The target is the META domain-containing protein of Alistipes onderdonkii.

Target sequence: MSSADAPAASRGTSLPLVGTQWYLREMGGKTREMLGADSAAFTLVLSDSANLVAGSGAGNRFFGEYRCDLNMLSIRVQGRTQMFCPRLDSEDRYLRMLDSVKSYCIHADTLRLYDCHDREFAVFIGR

Starting nanobody, numbered sequentially along the chain: QVQLQESGGGLVQAGGSLRLSCAASGHTSSDWLDGWFRQAPGKEREFVGAIDRSGSFTSYADSVKDRFTISRDNAKNTVYLEMNNLKPEDTAVYYCAAILLTTIGGVISPIFVYWGQGTQVTVSS

Here is the predicted structure of the unmutated complex.
């Protein structure tokens, strides 16, 4: 009767960019574990309410704005909380990476981000 | 249920000042960011600035930095936007917003944004 409850991506369709909880798998050749954060760190959620993004870095929550059109994506990080964070260097890299996005693609549950030279520099898994 | 009501808009000459207020009701004991956005005719709504629940951390759009100040009075559950040295390009409807960033089971949930009805600010040259 009811269809599977898994994300639509497991059935041959891709997860939507907006509304999905994205979890960083790697950026700049480093896995999330090498960046030194727990499983809830380095996240990204885009909302169609005022084109806002939000998420977690290594220890701080952040918010910002995005614009997208077709495969084009830009993000501007506008602020974060100011809690002490032992991995502030990794958090700063993550937020700067988000500011550099120019395009994206999604295949199944995987989001890939590309810079202005069309080089892939980050991979997220959605759920 | 969150309800937001802006006030303090009006007509002012360039170089002048205005103070907007945003009274809130229905806030829960969740992590909130309070913000101001504006929308000029024919343009998309744009970010102006935000303030966290403690009042210690603020953020501003580059176009209003050093001219606008966000503050809050938690006893009155009110957020303010003090606008100084106003320019004609600041003309817009100003909206306050409550941005709820909550965590369920250690995971960040979708962003919820609650909007006020807006207040008109007109800056004459």
């Amino acid at each position: 009767m009811s269809s599977a409850d898994a994300p639509a991506a497991s059935r041959g369709t891709s997860l939507p960019l907006v509304g999905t909880q994205w979890y960083l798998r790697e950026m700049g050749g480093k896995t999330r574990e090498m960046l030194g954060a727990d499983s809830a760190a380095f996240t990204l959620v885009l909302s169609d309410s005022a084109n806002l993004v939000a998420g977690s870095g290594a220890g701080n929550r952040f918010f910002g704005e995005y614009r997208c059109d077709l495969n084009m994506l830009s993000i501007r990080v506008q602020g974060r909380t100011q809690m002490f964070c032992p991995r502030l260097d990794s958090e700063d890299r993550y937020l700067r990476m988000l500011d550099s996005v120019k395009s994206y693609c999604i295949h199944a549950d995987t989001l890939r981000l590309y810079d202005c030279h069309d080089r892939e520099f980050a991979v997220f898994i959605g759920r | 249920q969150v309800q937001l009501q802006e006030s303090g808009g009006g007509l002012v000459q360039a170089g002048g000042s205005l103070r907007l207020s945003c009274a809130a009701s229905g806030h829960t004991s969740s992590d909130w960011l309070d913000g101001w956005f504006r929308q000029a005719p024919g343009k998309e709504r744009e970010f102006v600035g935000a303030i966290d629940r403690s009042g210690s951390f603020t953020s501003y759009a580059d176009s209003v930095k050093d001219r606008f100040t966000i503050s809050r009075d938690n006893a009155k559950n009110t957020v303010y936007l003090e606008m100084n040295n106003l320019k004609p390009e600041d003309t817009a409807v100003y909206y306050c917003a409550a941005i709820l960033l909550t965590t369920i089971g250690g995971v960040i949930s979708p962003i919820f944004v609650y909007w006020g009805q807006g207040t008109q600010v007109t800056v004459s040259s």

Every structure and binding effect described here was inferred by computation, and none was observed in an experiment.

## Step 1: S59D

The first substitution was S59D, in the nanobody's CDR2, where serine made a hydrogen bond to the backbone of target Q78. Predicted affinity for the target worsened.

The variant had no reliable bound structure, so its contacts could not be read. Charge is a plausible culprit, since aspartate is costly to strip of water and this position lies near the aromatic ring of target F63. The starting sequence remained the working design.

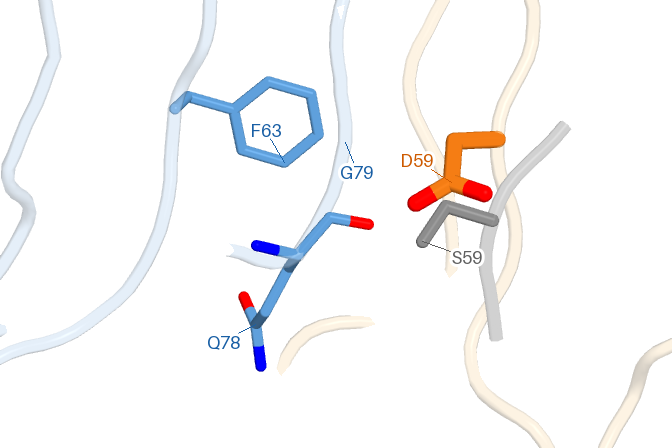
S59D near target F63, Q78 and G79, with the old side chain in gray, the new one in orange and target residues in blue. The close-ups each come from a single predicted structure, whose polar contacts are dashed; some don't hold up in repeat predictions, and the text doesn't count them.

## Step 2: I99L

In CDR3, I99 rested against L52 on one of the target's strands. Substituting its isomer, I99L, was a predicted loss for binding.

Again the complex could not be modelled with confidence. The two side chains are equally large and about equally hydrophobic, but isoleucine branches closer to the backbone. That shape may matter for the fit against target L52 or for supporting the loop. Isoleucine stayed.

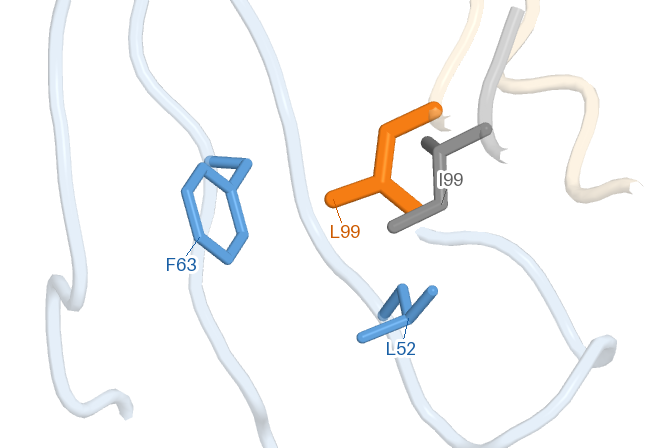
I99L with target L52 and F63.

## Step 3: F57Q

F57Q replaced a CDR2 phenylalanine that only grazed target Q82. Per the model, binding moved neither up nor down to any real degree relative to the working design.

The glutamine lay against target Q82 and formed a hydrogen bond with it, while binder L101 picked up contacts with target F62 and F63. A hydrogen bond at the edge of an interface often just replaces one with water, which may be why these additions bought so little. The substitution was not kept.

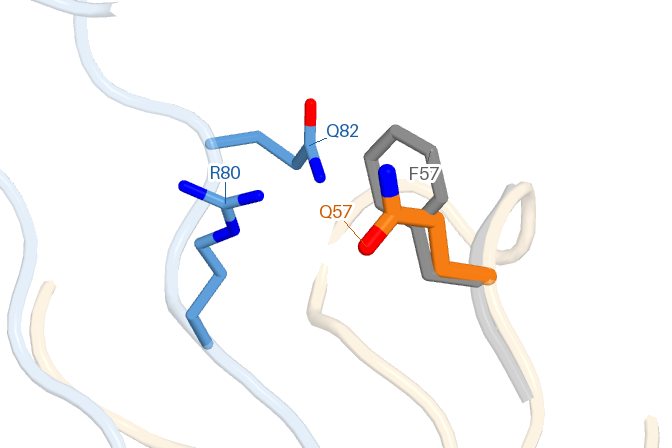
F57Q with target R80 and Q82, the old binder laid onto the new pose.

## Step 4: G106S and V113H

This step paired two CDR3 substitutions, G106S and V113H. The glycine had brushed target A40, and the valine had packed against target S49. With both in place, the target was predicted to be engaged far worse than by the working design.

No dependable pose emerged. Serine could have restricted the loop, or the larger, more polar histidine could have fitted poorly beside target S49, but the pair gave no way to divide the blame. Both were discarded.

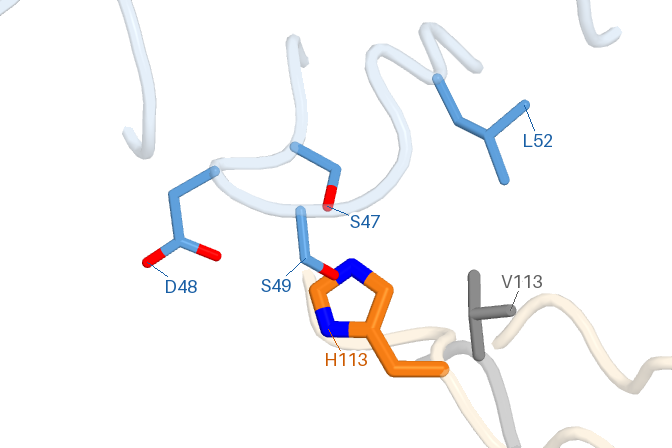
V113H with target S47, D48, S49 and L52.

## Step 5: S59D and L101V

S59D returned, now with L101V in CDR3. S59 had its hydrogen bond to the backbone of target Q78, while L101 lay just within reach of target A54, R61 and F62. In summary, the pair was a large predicted setback.

Its placement on the target was too uncertain to interpret. The drop exceeded that of S59D alone, which hints that the shorter valine added harm, though L101V was never tried by itself. The working design did not change.

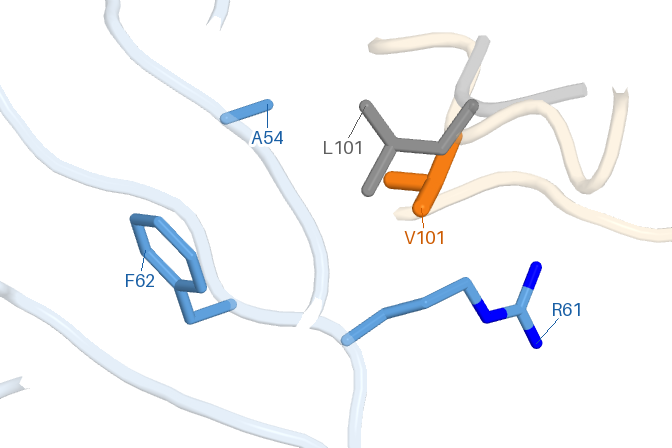
L101V with target A54, R61 and F62, the variant laid onto the earlier design's pose.

## Step 6: G106D

G106D put an acidic side chain on the CDR3 glycine that skimmed target A40. Computed affinity was roughly maintained.

The aspartate settled against target A40, but neighboring binder V107 lost its contact with target Y23, so one contact seems to have been traded for another. Position 106 could evidently hold a side chain, which casts some suspicion on V113H in step 4 without settling the matter. Glycine was retained.

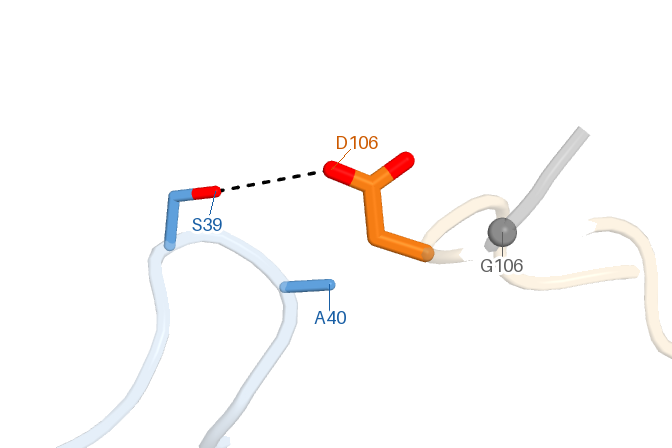
G106D with target S39 and A40.

## Step 7: I111P

Further along CDR3, I111 sat on a patch formed by target S47, L52, V53 and A54. The substitution I111P was a predicted gain for binding.

Proline covered the same four residues, so the contacts alone do not explain the gain. Its ring restricts the backbone while still offering a nonpolar surface, and it may have held the loop in a shape suited to these strands. I111P entered the working design.

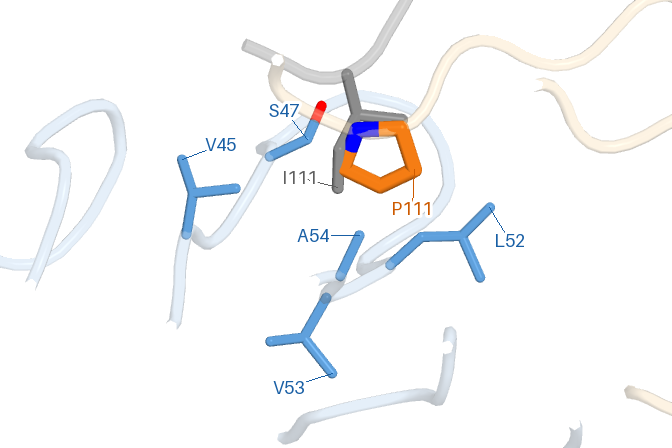
I111P with target V45, S47, L52, V53 and A54.

## Step 8: S59P and S109Y

Next came S59P in CDR2 together with S109Y in CDR3. S59 was still hydrogen-bonded to the backbone of target Q78, and S109 made only glancing contact with target V45. Modelled binding moved upward relative to the working design.

P59 gave up the hydrogen bond and leaned on target F63, while binder A50 lost its own contact with that ring. Y109, for all its size, only brushed target Q21 and V45. Proline against an aromatic ring is a common favorable pairing, but this step alone could not assign the credit. Both substitutions were carried forward.

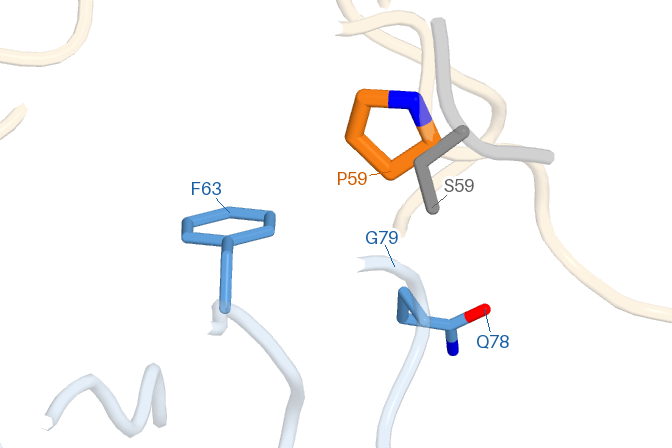
S59P with target F63, Q78 and G79, the old binder laid onto the new pose.

## Step 9: Y109S and P111I

Y109S and P111I restored two of the original CDR3 residues. Y109 had been in light contact with target Q21 and V45. P111 packed on target S47, L52 and A54, and by now also made a backbone hydrogen bond to S47. With the two reversions in place, the target was expected to be engaged far worse than by the working design.

S109 brushed the same residues as tyrosine. I111 touched more of the target than proline had, adding V45 and V53, but lacked the hydrogen bond. Binder P110 also came off target V45, and binder V113 lost a backbone hydrogen bond to target S49. This suggests that the alignment of the whole segment mattered more than the reach of one side chain. Neither reversion was kept.

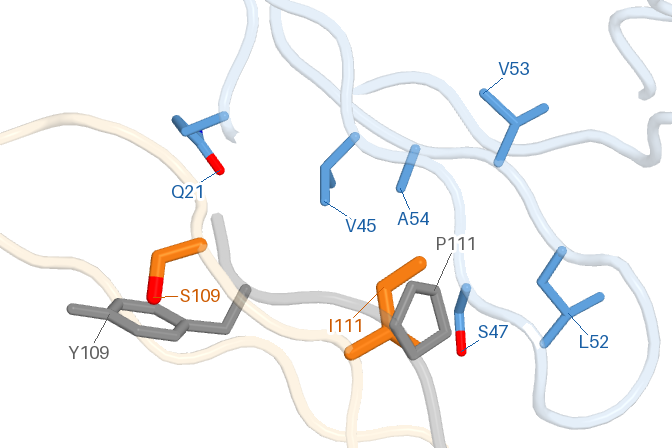
P111I and Y109S with target Q21, V45, S47, L52, V53 and A54.

## Step 10: P111I

P111I was then made alone, removing the proline that lay on target S47, L52 and A54 and hydrogen-bonded to S47 through its backbone. The result, in short, was a large predicted setback.

This variant yielded no trustworthy pose. The reversion was thus enough to do heavy damage even with Y109 present, consistent with proline organizing this part of CDR3. P111 stayed.

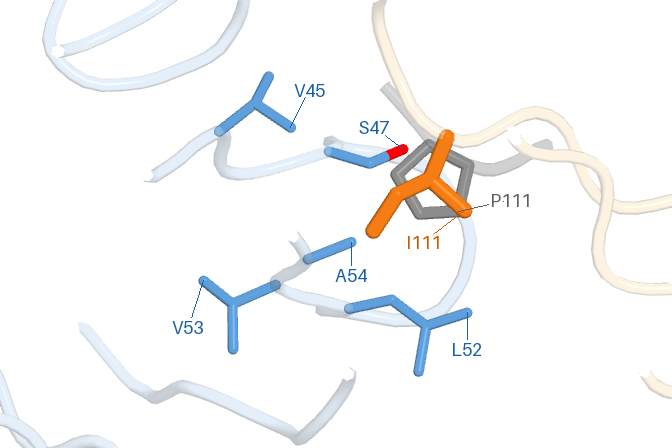
P111I with target V45, S47, L52, V53 and A54.

## Step 11: P110G

The adjacent proline, P110, packed against target V45 and S47. With P110G, predicted affinity worsened.

Glycine hardly reached either residue, and binder I108 lost contact with target G55. New contacts, from binder W32 to target R61 and F63 and from binder L101 to target A54, did not make up the difference. Removing the ring probably cost both a nonpolar surface and some loop stiffness, and the working design kept P110.

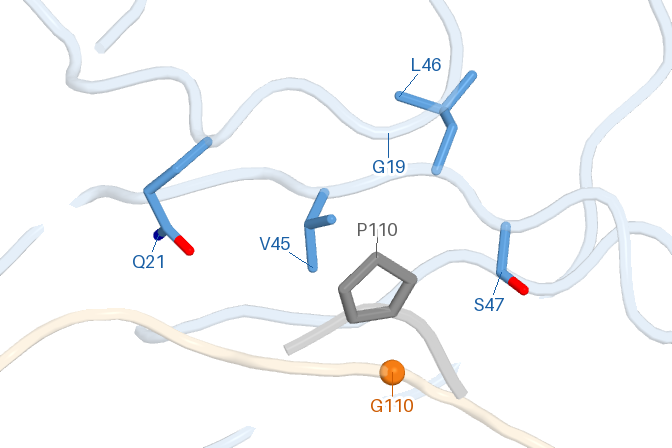
P110G with target G19, Q21, V45, L46 and S47.

## Step 12: P59S

P59S put serine back in place of the CDR2 proline resting on target F63. This was a computed loss for binding.

The hydrogen bond to the backbone of target Q78 returned, as did the contact between binder A50 and target F63, yet these were not enough. This step isolated position 59 and showed that proline contributed in its own right. A compact nonpolar ring appears to suit the surroundings of target F63 better than polar serine, which in turn had beaten charged aspartate. P59 was retained.

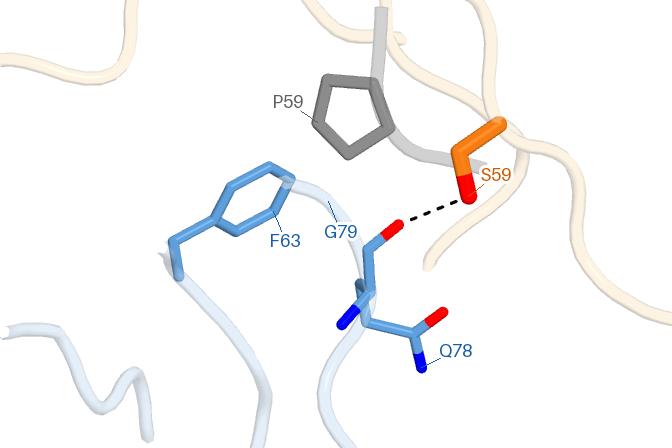
P59S with target F63, Q78 and G79.

## Step 13: Y109G

Y109G removed the CDR3 side chain that only skimmed target Q21 and V45. Per the model, binding moved upward from that of the working design.

Glycine stayed in marginal contact with the same two residues, and the new contacts appeared elsewhere: binder W32 on target F63, binder I99 on target L52 and binder I104 on target Q21. Glycine can adopt backbone angles that other residues cannot, and that freedom just ahead of two rigid prolines may have let the nanobody seat more closely. Y109G joined the working design.

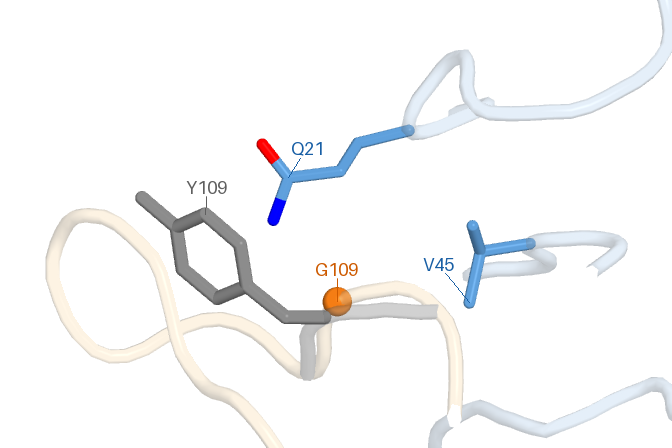
Y109G with target Q21 and V45.

## Step 14: F57V and V107Y

This step combined F57V in CDR2 with V107Y in CDR3. In the working design, F57 now spread across target F63, G79, R80 and T81. V107 packed on target Q21, Y23 and T43, with a backbone hydrogen bond to Q21. With both substitutions in place, predicted engagement of the target was far worse.

V57 found no lasting contact. Y107 lay on target Y23 and A40 but let go of Q21 and T43. Binder W32 and P59 both left target F63, and the salt bridge from binder D62 to target R76 broke, although another formed between binder D31 and target R61. Valine may have been too short, tyrosine too bulky, or both. The pair was dropped.

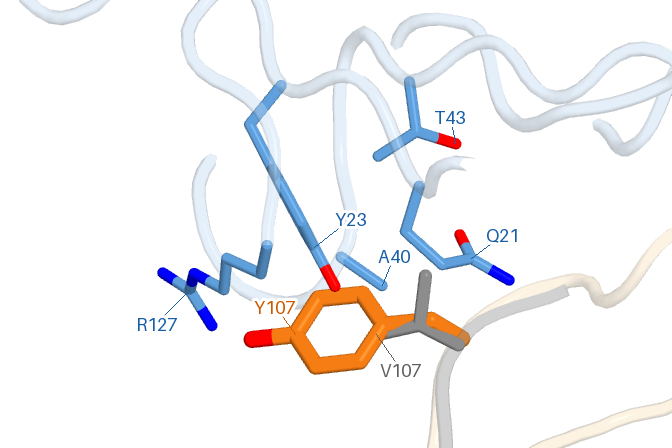
V107Y with target Q21, Y23, A40, T43 and R127.

## Step 15: G109T

G109T added a branched side chain where the CDR3 glycine lightly touched target Q21 and V45. The prediction amounted to a large setback.

Threonine brushed the same residues, but all three contacts gained in step 13, those of binder W32, I99 and I104, disappeared. Serine, tyrosine, glycine and threonine all made little direct contact from this position, so its influence probably ran through the shape of the loop. Glycine stayed.

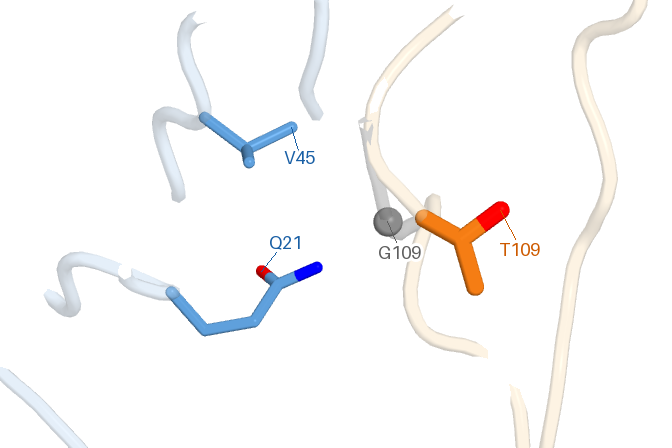
G109T with target Q21 and V45.

## What this target wants from a binder

The best design overall was the one from step 13, which differed from the start by S59P, S109G and I111P. It had a confidently modelled interface and was predicted to bind far better than the starting nanobody.

Final sequence: QVQLQESGGGLVQAGGSLRLSCAASGHTSSDWLDGWFRQAPGKEREFVGAIDRSGSFTPYADSVKDRFTISRDNAKNTVYLEMNNLKPEDTAVYYCAAILLTTIGGVIGPPFVYWGQGTQVTVSS

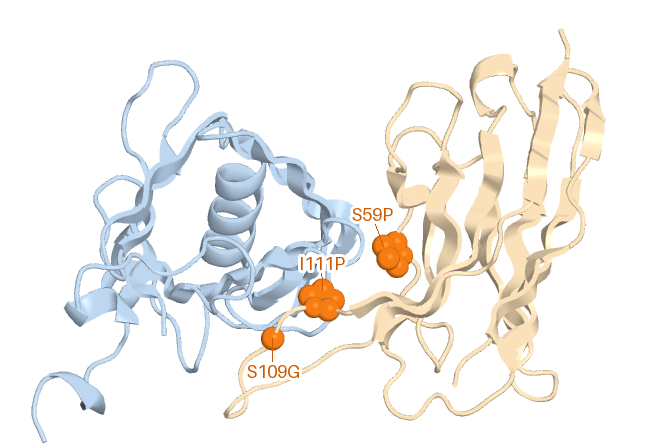
The final complex, with the target in pale blue, the binder in pale orange and the side chains that differ from the start as orange spheres.

The predictions favor nonpolar and aromatic cover for target F63, supplied here by binder W32, L33, F47, F57 and P59, with a salt bridge from binder D62 to target R76 alongside. At binder position 59, proline was preferred even at the cost of a hydrogen bond.

A second patch, around target V45, S47, L52 and A54, was best served by glycine, proline and proline at binder positions 109 to 111, apparently a flexible joint followed by a stiff nonpolar segment. Binder F37 and I99 added packing on target L52, and W115 lay on target A50. Backbone hydrogen bonds secured CDR3, from V107 and I108 to target Q21, from P111 to target S47 and from V113 to target S49.

The predictions argue against aspartate at binder position 59, leucine at 99, threonine at 109, glycine at 110 and isoleucine at 111. Substitutions at 101, 107 and 113 fared badly only in pairs, so their individual costs remain uncertain. Extra contacts from Q57 or D106 made little difference, and the computed gains came with prolines on the target's strands and a glycine that seemed to let the loop settle.